# Refining a nanobody against serine acetyltransferase

The starting design is a 123-residue nanobody modelled against a surface made mostly of loops on serine acetyltransferase from Lachnospira eligens. All structures and effects described here come from computational prediction of the interface, not from measurement.

Target sequence: MIESKKEMKQWIELERKIWIKRNYPSGVKKKVFRKELLFQSVLRHAEYYSNVKGASKIIGIYWKILFKIMSSRHNVMIPLNVFGKGLLIAHLQNIVVSSNSTVGRNCCLFHGTTIGISLGKDDNGKCPVIGDGVTICAGAGVFGDIQIADDVMIASNAVVVKNIETCGAVVGGVPAKIIGMNSGWNMNQFVKGIEEE

Starting nanobody: QVQLQESGGGLVQAGGSLRLSCTASGRTLDTETMGWFRQAPGKDREFVAAIRLNNRKTDNAGSVKGRFTISRDNAKNTVYLQMNSLKPEDTAVYYCAASNSVLRLTEELADYWGQGTQVTVSS

Folding the sequences together gives this model.
Amino acid sequence: MIESKKEMKQWIELERKIWIKRNYPSGVKKKVFRKELLFQSVLRHAEYYSNVKGASKIIGIYWKILFKIMSSRHNVMIPLNVFGKGLLIAHLQNIVVSSNSTVGRNCCLFHGTTIGISLGKDDNGKCPVIGDGVTICAGAGVFGDIQIADDVMIASNAVVVKNIETCGAVVGGVPAKIIGMNSGWNMNQFVKGIEEE
Amino acid sequence: QVQLQESGGGLVQAGGSLRLSCTASGRTLDTETMGWFRQAPGKDREFVAAIRLNNRKTDNAGSVKGRFTISRDNAKNTVYLQMNSLKPEDTAVYYCAASNSVLRLTEELADYWGQGTQVTVSS
Repeated sequence: MIESKKEMKQWIELERKIWIKRNYPSGVKKKVFRKELLFQSVLRHAEYYSNVKGASKIIGIYWKILFKIMSSRHNVMIPLNVFGKGLLIAHLQNIVVSSNSTVGRNCCLFHGTTIGISLGKDDNGKCPVIGDGVTICAGAGVFGDIQIADDVMIASNAVVVKNIETCGAVVGGVPAKIIGMNSGWNMNQFVKGIEEE
Repeated sequence: QVQLQESGGGLVQAGGSLRLSCTASGRTLDTETMGWFRQAPGKDREFVAAIRLNNRKTDNAGSVKGRFTISRDNAKNTVYLQMNSLKPEDTAVYYCAASNSVLRLTEELADYWGQGTQVTVSS
């Protein structure tokens, strides 16, 4: 979690570089203004002011209000302190994540995705734990007291309700099953390349 | 490189309480999970409890649920194991472990280990 203003600024700058490199791989000459970048900056500010006792409460109230406004305007529920650094929000639309969820570093989120509890007979109130470099493609859902290994790609519209223990697996379908291994897109390698530049 | 230092072990009578501490030092920025394992004489090392450092969510082994509580002090880089209602069966060497992953802490996922602290519960 963000525990200093320096950390907050480092996370925001990294996440900005990730988004720009993903969408403009040849680079840009102008300042980029995108709702995804603005939302992530607001998210990380709200986390900082929530996490650090010495931070200004008045400034913290401003960021939390702005966070609520942006969340409502874009129809997203993305709680504080769920996502590790290096988050890539590909499209900021109709994303719902439970505050009880845990997501590692370098997650890639598409629109229409859900991370939450399982409401069936086995509902124990626990939410998914998702490793590093996981990609959650458009319309996919991850539910229940389960773990998702590093580098897993969750295909569009998949419904994941069981543990995925194979690093780098591609999972698809309803209920989702392993359908292959990820040989193309790797968020952990993508972010590592950016950090080394 | 992360170094873990346990403290707080000792001898206690059954029904008593102890508080173990584990302080992390070194390159702790990438550490995501800390927890405790224990090894009784002649038995395999077993998971006791873990805490995720980013959101403070905890997991406990069934055998210690309701008796042991894991917590964290962010300012001191320290994780505590409060052990209440101790039983002779809790006698073991208690090891602190840390992982760079947010995933469930296992012996295989633990990247760093402490030297261990002895807890002895007498009848």

Numbering runs sequentially along each chain, without an antibody scheme. Residues belong to the nanobody unless marked as the target's.

In CDR3, V102 rests against target T102 and G104, L103 against target V129, G131 and Q147, and R104 against target Q147. In CDR2, R52 meets target T102 and V129, N55 hydrogen-bonds to target T102, and K57 lies against target N100. Salt bridges join D30 of CDR1 to target R105, and framework R72 to target E3. This design is the current lead until a trial betters it.

## Trial 1: K57Y and L103F

Aromatic rings replace K57, which touches target N100, and L103, which covers target V129, G131 and Q147. The variant ranks far worse than the start. It has no reliable predicted pose, so contacts cannot show which mutation is responsible.

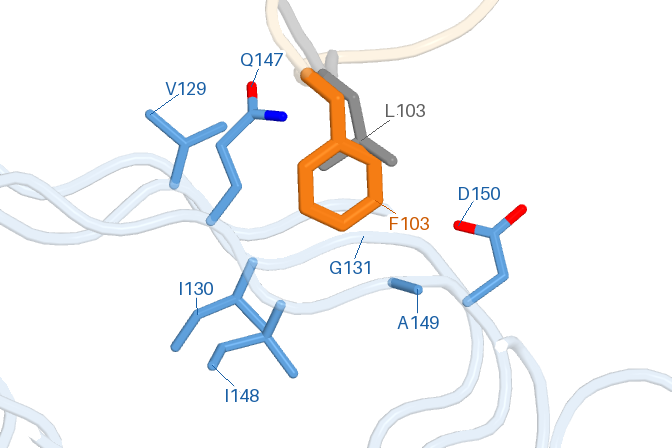
L103F overlaid on the earlier pose near target V129, G131 and Q147, with the old side chain gray, the new one orange and target residues blue. These views use one predicted model apiece and draw its polar contacts as dashes; some don't hold up in repeat predictions, and the text doesn't count them.

## Trial 2: V102L, L103V and R104K

Three conservative mutations alter the CDR3 stretch that spans target T102, G104, V129, G131 and Q147. Together they rank far worse, and the nanobody is no longer placed with confidence. Hydrophobicity and charge are preserved, which suggests that side-chain shape matters here.

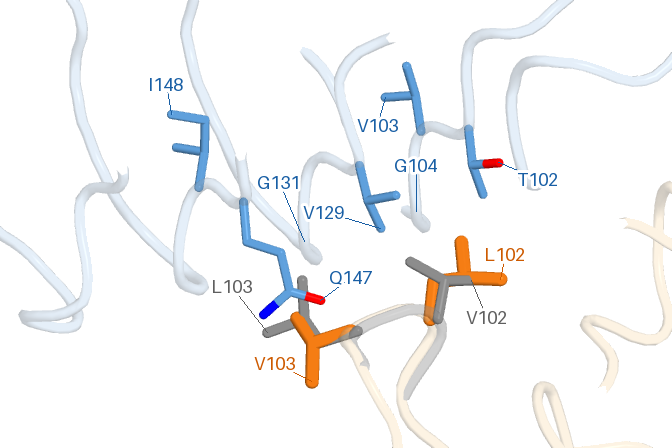
V102L and L103V overlaid on the earlier pose, with target T102, G104, V129 and Q147.

## Trial 3: N54T and K57N

In CDR2, threonine replaces N54, which grazes target M1, N81 and V82, and asparagine replaces K57 beside target N100. This pair ranks better and becomes the current lead.

T54 remains peripheral, but N57 hydrogen-bonds to target T102 and the backbone of target N100. A short amide plausibly suits this polar loop, offsetting a lost contact between L103 and target V129, although neither mutation is tested alone.

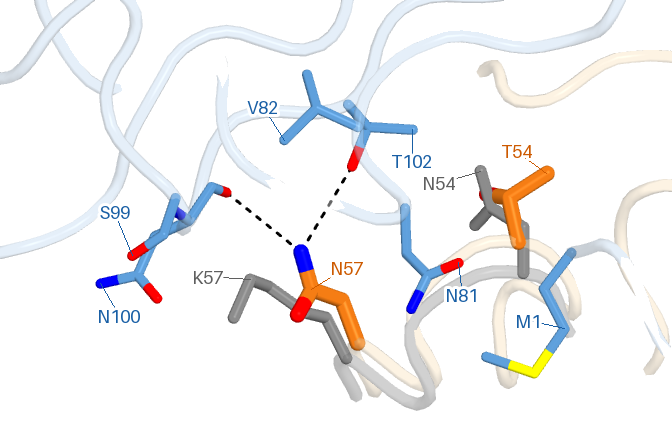
N54T and K57N with target M1, N81, N100 and T102.

## Trial 4: R52A, S101D and L103Y

R52, lying on target T102 and V129, shrinks to alanine. S101, with no steady partner, gains a negative charge, and L103, on target G131 and Q147, becomes tyrosine. The result ranks far worse, with no dependable pose. Disturbed packing at two positions is a possible cause.

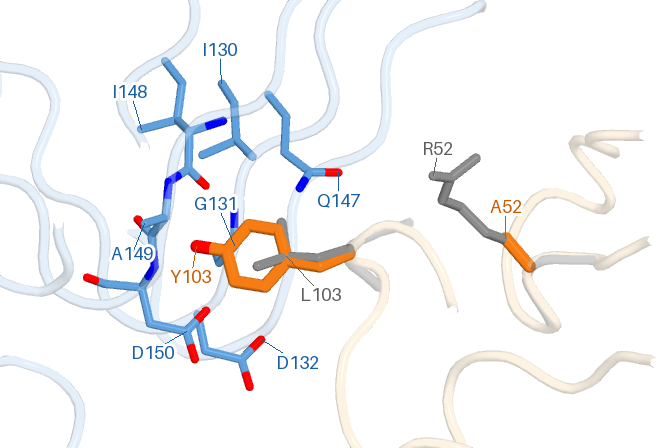
R52A and L103Y overlaid on the earlier pose, with target G131, D132 and Q147.

## Trial 5: T54Q and N57R

Longer side chains replace the loosely engaged T54 and also N57, which bonds to target N100 and T102. The ranking is essentially unchanged, so neither is kept.

Q54 reaches the backbone of target V82 and V103, and L103 regains target V129. R57 bonds to and leans on target N100 but lacks the bond to target T102, so gains and losses may cancel.

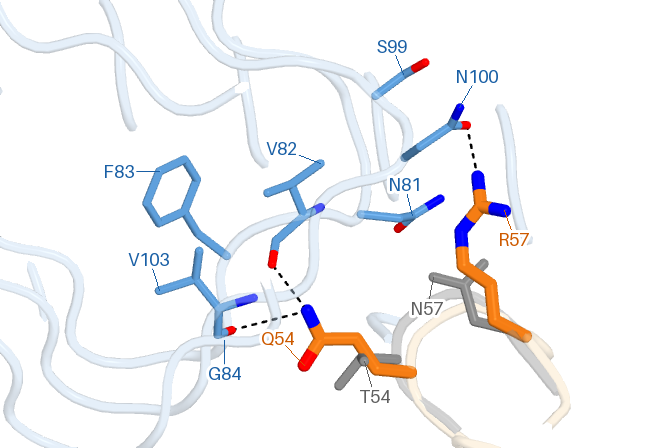
T54Q and N57R with target V82, N100 and V103.

## Trial 6: R52W and L103G

A bulky indole replaces R52 at target T102 and V129, while L103 gives up the side chain that meets target G131 and Q147. This design ranks far worse, and its placement is uncertain. Glycine removes packing surface and loosens loops, either of which could contribute.

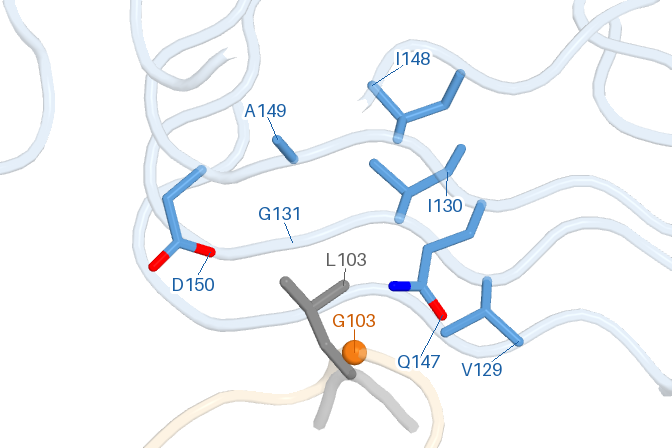
L103G with target V129, G131 and Q147.

## Trial 7: D30A and L103Y

In the current lead, D30 pairs with target K85 and bonds through its backbone to target R105, while L103 touches target G131 and Q147. With alanine and tyrosine in their places, the nanobody ranks far worse and finds no convincing pose. Lost charge, added bulk or both may be at fault.

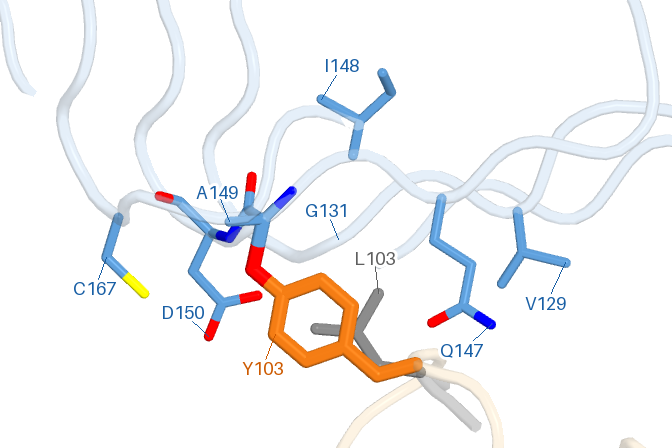
L103Y with target V129, G131, Q147 and A149.

## Trial 8: T31L, E32R and R52Y

T31, which has no steady contact, becomes leucine. E32, salt-bridged to target R105, reverses charge, and R52, on target T102 and V129, becomes tyrosine. The combination ranks better, and all three mutations carry forward.

R32 lies against target R105 despite their like charges and forms a salt bridge with target D132. Y52 keeps the old packing, and L31 remains unengaged. Elsewhere, D59 pairs with target K126, V102 shifts from target T102 to G131, and R104 gains target V129. These contacts may outweigh two lost backbone hydrogen bonds to target R105.

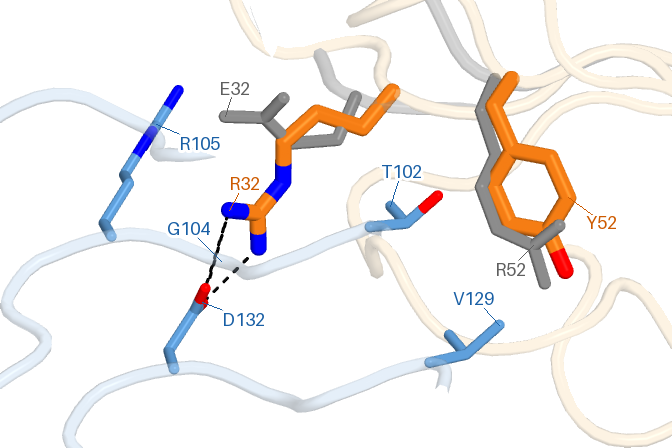
E32R and R52Y with target T102, R105, V129 and D132.

## Trial 9: Y52L, N57Y and L103N

These mutations affect Y52 on target T102 and V129, N57 with its bonds to target N100 and T102, and L103 on target G131 and Q147. The variant ranks far worse and cannot be positioned reliably. Losing the amide at 57 and the nonpolar surface at 103 could both matter.

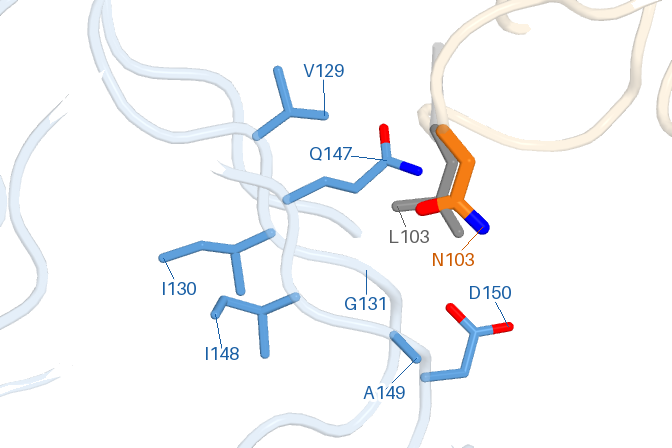
L103N overlaid on the earlier pose, with target V129, G131 and Q147.

## Trial 10: Y52D and V102T

Aspartate replaces Y52 at target T102 and V129, and threonine replaces V102 at target G104 and G131. The ranking is far worse, with no trustworthy pose. Both new side chains are more polar, so shielding them from water may cost more than their contacts repay.

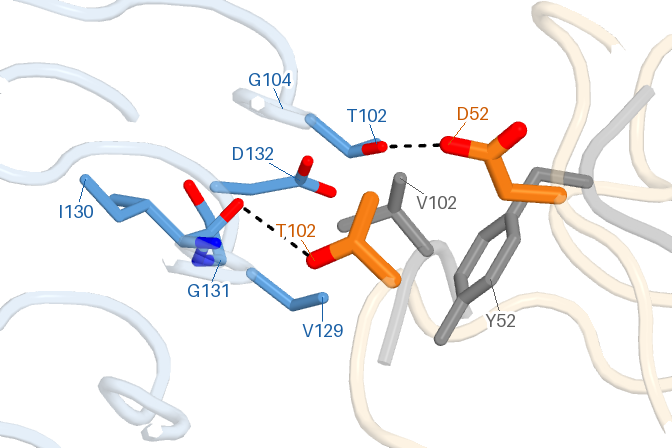
Y52D and V102T with target T102, G104, V129 and G131.

## Trial 11: L53R and V102A

L53, which only brushes target M1, becomes arginine, and V102, against target G104 and G131, is trimmed to alanine. The pair ranks far worse.

R53 forms a salt bridge with target E3, but R72 loses its own to that residue, and D59 parts from target K126. A102 scarcely reaches the surface. The new ion pair apparently just replaces an old one while packing is lost.

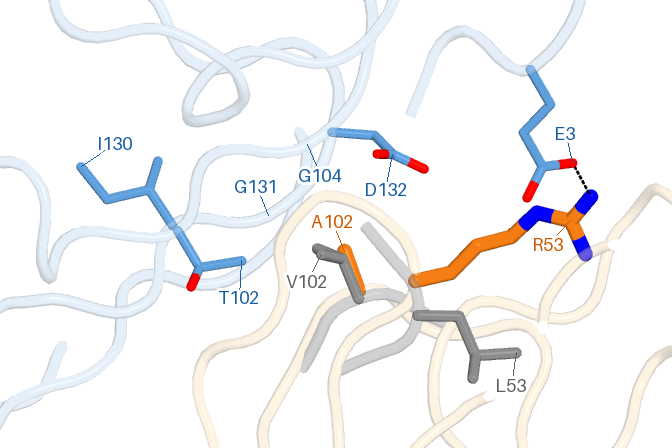
L53R and V102A with target E3, G104 and G131.

## Trial 12: N55M and L103S

Methionine replaces N55, which touches target N81 and hydrogen-bonds to target T102 and the backbone of target S101. Serine replaces L103 at target G131 and Q147. This variant ranks far worse, leaving the pose unresolved. Methionine probably cannot replace the amide's bonds, nor serine the leucine's packing.

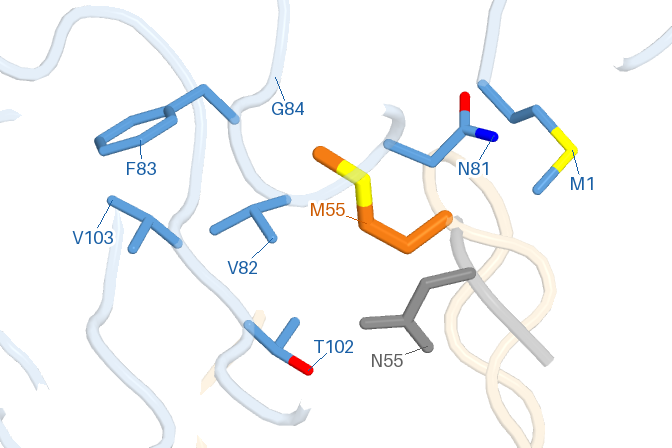
N55M with target N81, V82 and T102.

## Trial 13: Y52Q and T54Q

Glutamines replace Y52, on target T102 and V129, and T54, which skims target M1, N81 and T102. The design ranks better and takes over as the current lead.

Q52 retains target T102, and Q54 hydrogen-bonds to the backbone of target V82 and V103, while L103 loses target G131. Glutamine's reach at 54 probably helps, but the same bonds brought no net gain in trial 5, so the accompanying residues appear to matter.

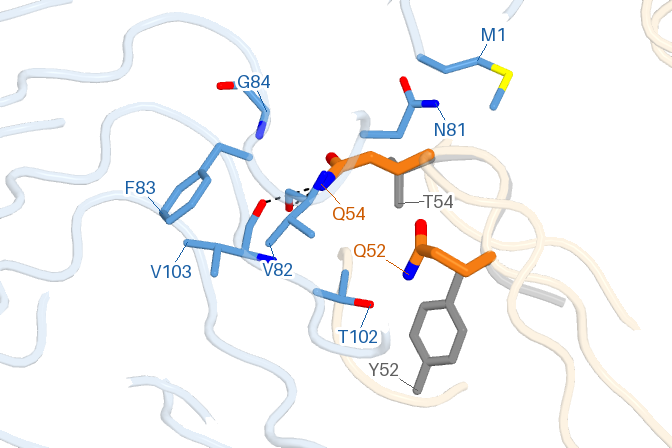
Y52Q and T54Q with target V82, T102 and V103.

## Trial 14: L29F, L53T and D59P

L29 and L53 make only glancing contact with target R105 and M1, respectively, whereas D59 pairs with target K126. With all three mutated, the design ranks far worse.

F29 and T53 stay marginal, and P59 has no steady partner. N55 loses its bond to target S101, though Q52 gains one to target T102. The missing salt bridge or proline's constraint on the backbone may explain the fall.

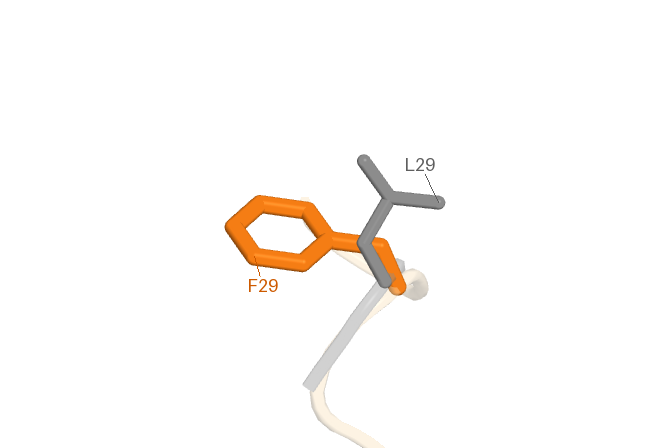
L29F, with no target residue near enough to be drawn.

## Trial 15: D30E, L103F and R104Y

D30, paired with target R105, lengthens by one carbon. Aromatic rings replace L103 and R104, which both touch target V129 and Q147; R104 also pairs with target D145 and bonds to the backbone of target C127. The result ranks worse than the current lead.

E30 keeps the salt bridge, and F103 spreads onto target G131, I148 and A149, but V102 leaves target G104 and G131. Y104 loses target C127 and offers target D145 only a neutral hydrogen bond. Broader contact at 103 seems not to repay the losses on either side.

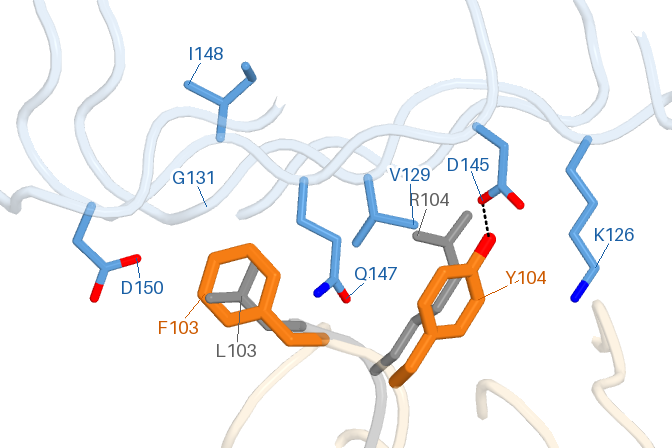
L103F and R104Y with target V129, G131, D145 and Q147.

## Trial 16: R32E, Q52R and L53W

R32, contacting target R105 and D132, and Q52, on target T102, revert to their starting identities. L53, near target M1, becomes tryptophan. This combination ranks worse.

E32 pairs with target R105, but D30 loses that salt bridge and the link to target D132 disappears. R52 rests on target V129, and W53 hardly engages. Two acids may compete for one arginine, whereas D30 and R32 each have a partner.

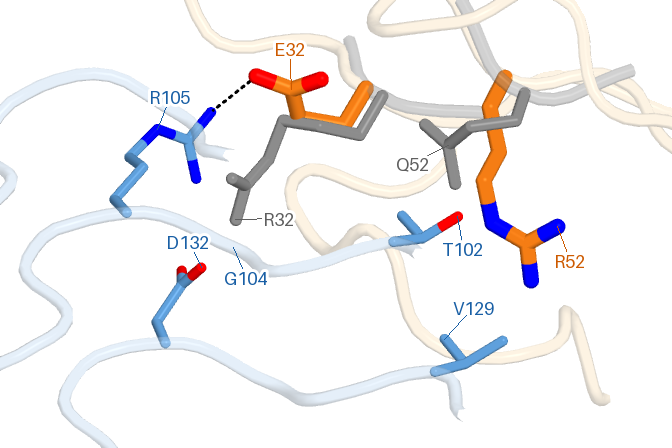
R32E and Q52R with target T102, R105, V129 and D132.

## Trial 17: D30A, Q54K and V102T

The mutations remove D30's charge beside target R105, replace the Q54 amide bonded to target V82 and V103, and put a hydroxyl where V102 meets target G104 and G131. The nanobody ranks far worse, and no clear pose emerges. Any of the three could be responsible.

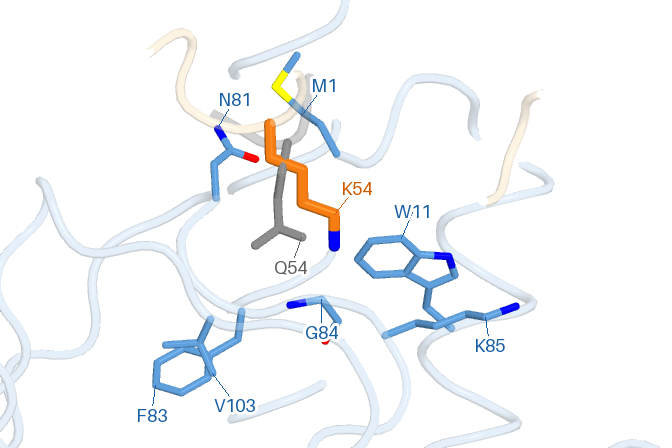
Q54K with target N81, F83, K85 and V103.

## Trial 18: V102P and L103K

Proline replaces V102 at target G104 and G131, and lysine replaces L103 at target V129 and Q147. The pair ranks far worse. Both new residues merely graze the target, suggesting that a rigid ring and a charged chain cannot reproduce the close aliphatic fit.

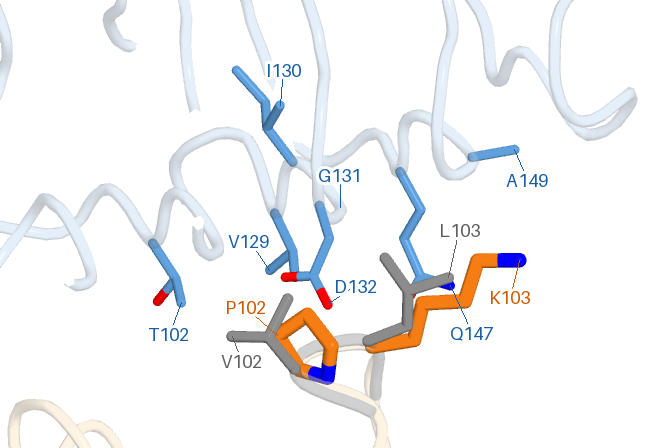
V102P and L103K with target V129, G131 and Q147.

## The final design

The best design overall comes from trial 13 and ranks far better than the start, with a confidently predicted interface. It carries T31L, E32R, R52Q, N54Q and K57N, leaving CDR3 unchanged.

Final nanobody: QVQLQESGGGLVQAGGSLRLSCTASGRTLDLRTMGWFRQAPGKDREFVAAIQLQNRNTDNAGSVKGRFTISRDNAKNTVYLQMNSLKPEDTAVYYCAASNSVLRLTEELADYWGQGTQVTVSS

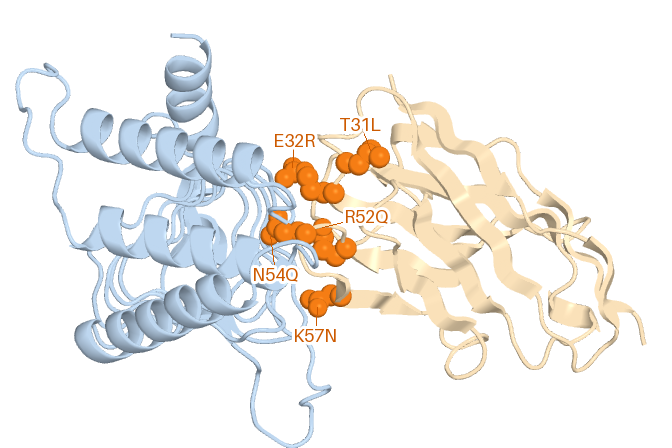
The final complex, with the target pale blue, the nanobody pale orange and side chains that differ from the start as orange spheres.

## What this target wants from a binder

The predictions favor valine at 102 and leucine at 103. Valine lies against target G104 and G131, whose lack of side chains allows a close approach, and leucine covers target V129 and Q147. Arginine at 104 adds packing and a salt bridge to target D145. Every trial that alters 102 or 103 ranks worse or far worse, although none changes just one residue.

In CDR2, the predictions favor neutral amides. Q52 rests on target T102, while Q54, N55 and N57 hydrogen-bond to exposed loop backbone at target V82, N100, S101 and V103. Around this core, the favored charges each have a separate partner: D30 with target R105, R32 with target D132, D59 with target K126 and R72 with target E3.

The predictions argue against resizing 102 and 103 or making them polar, stripping the surrounding salt bridges, and adding charges that compete for a target residue already paired.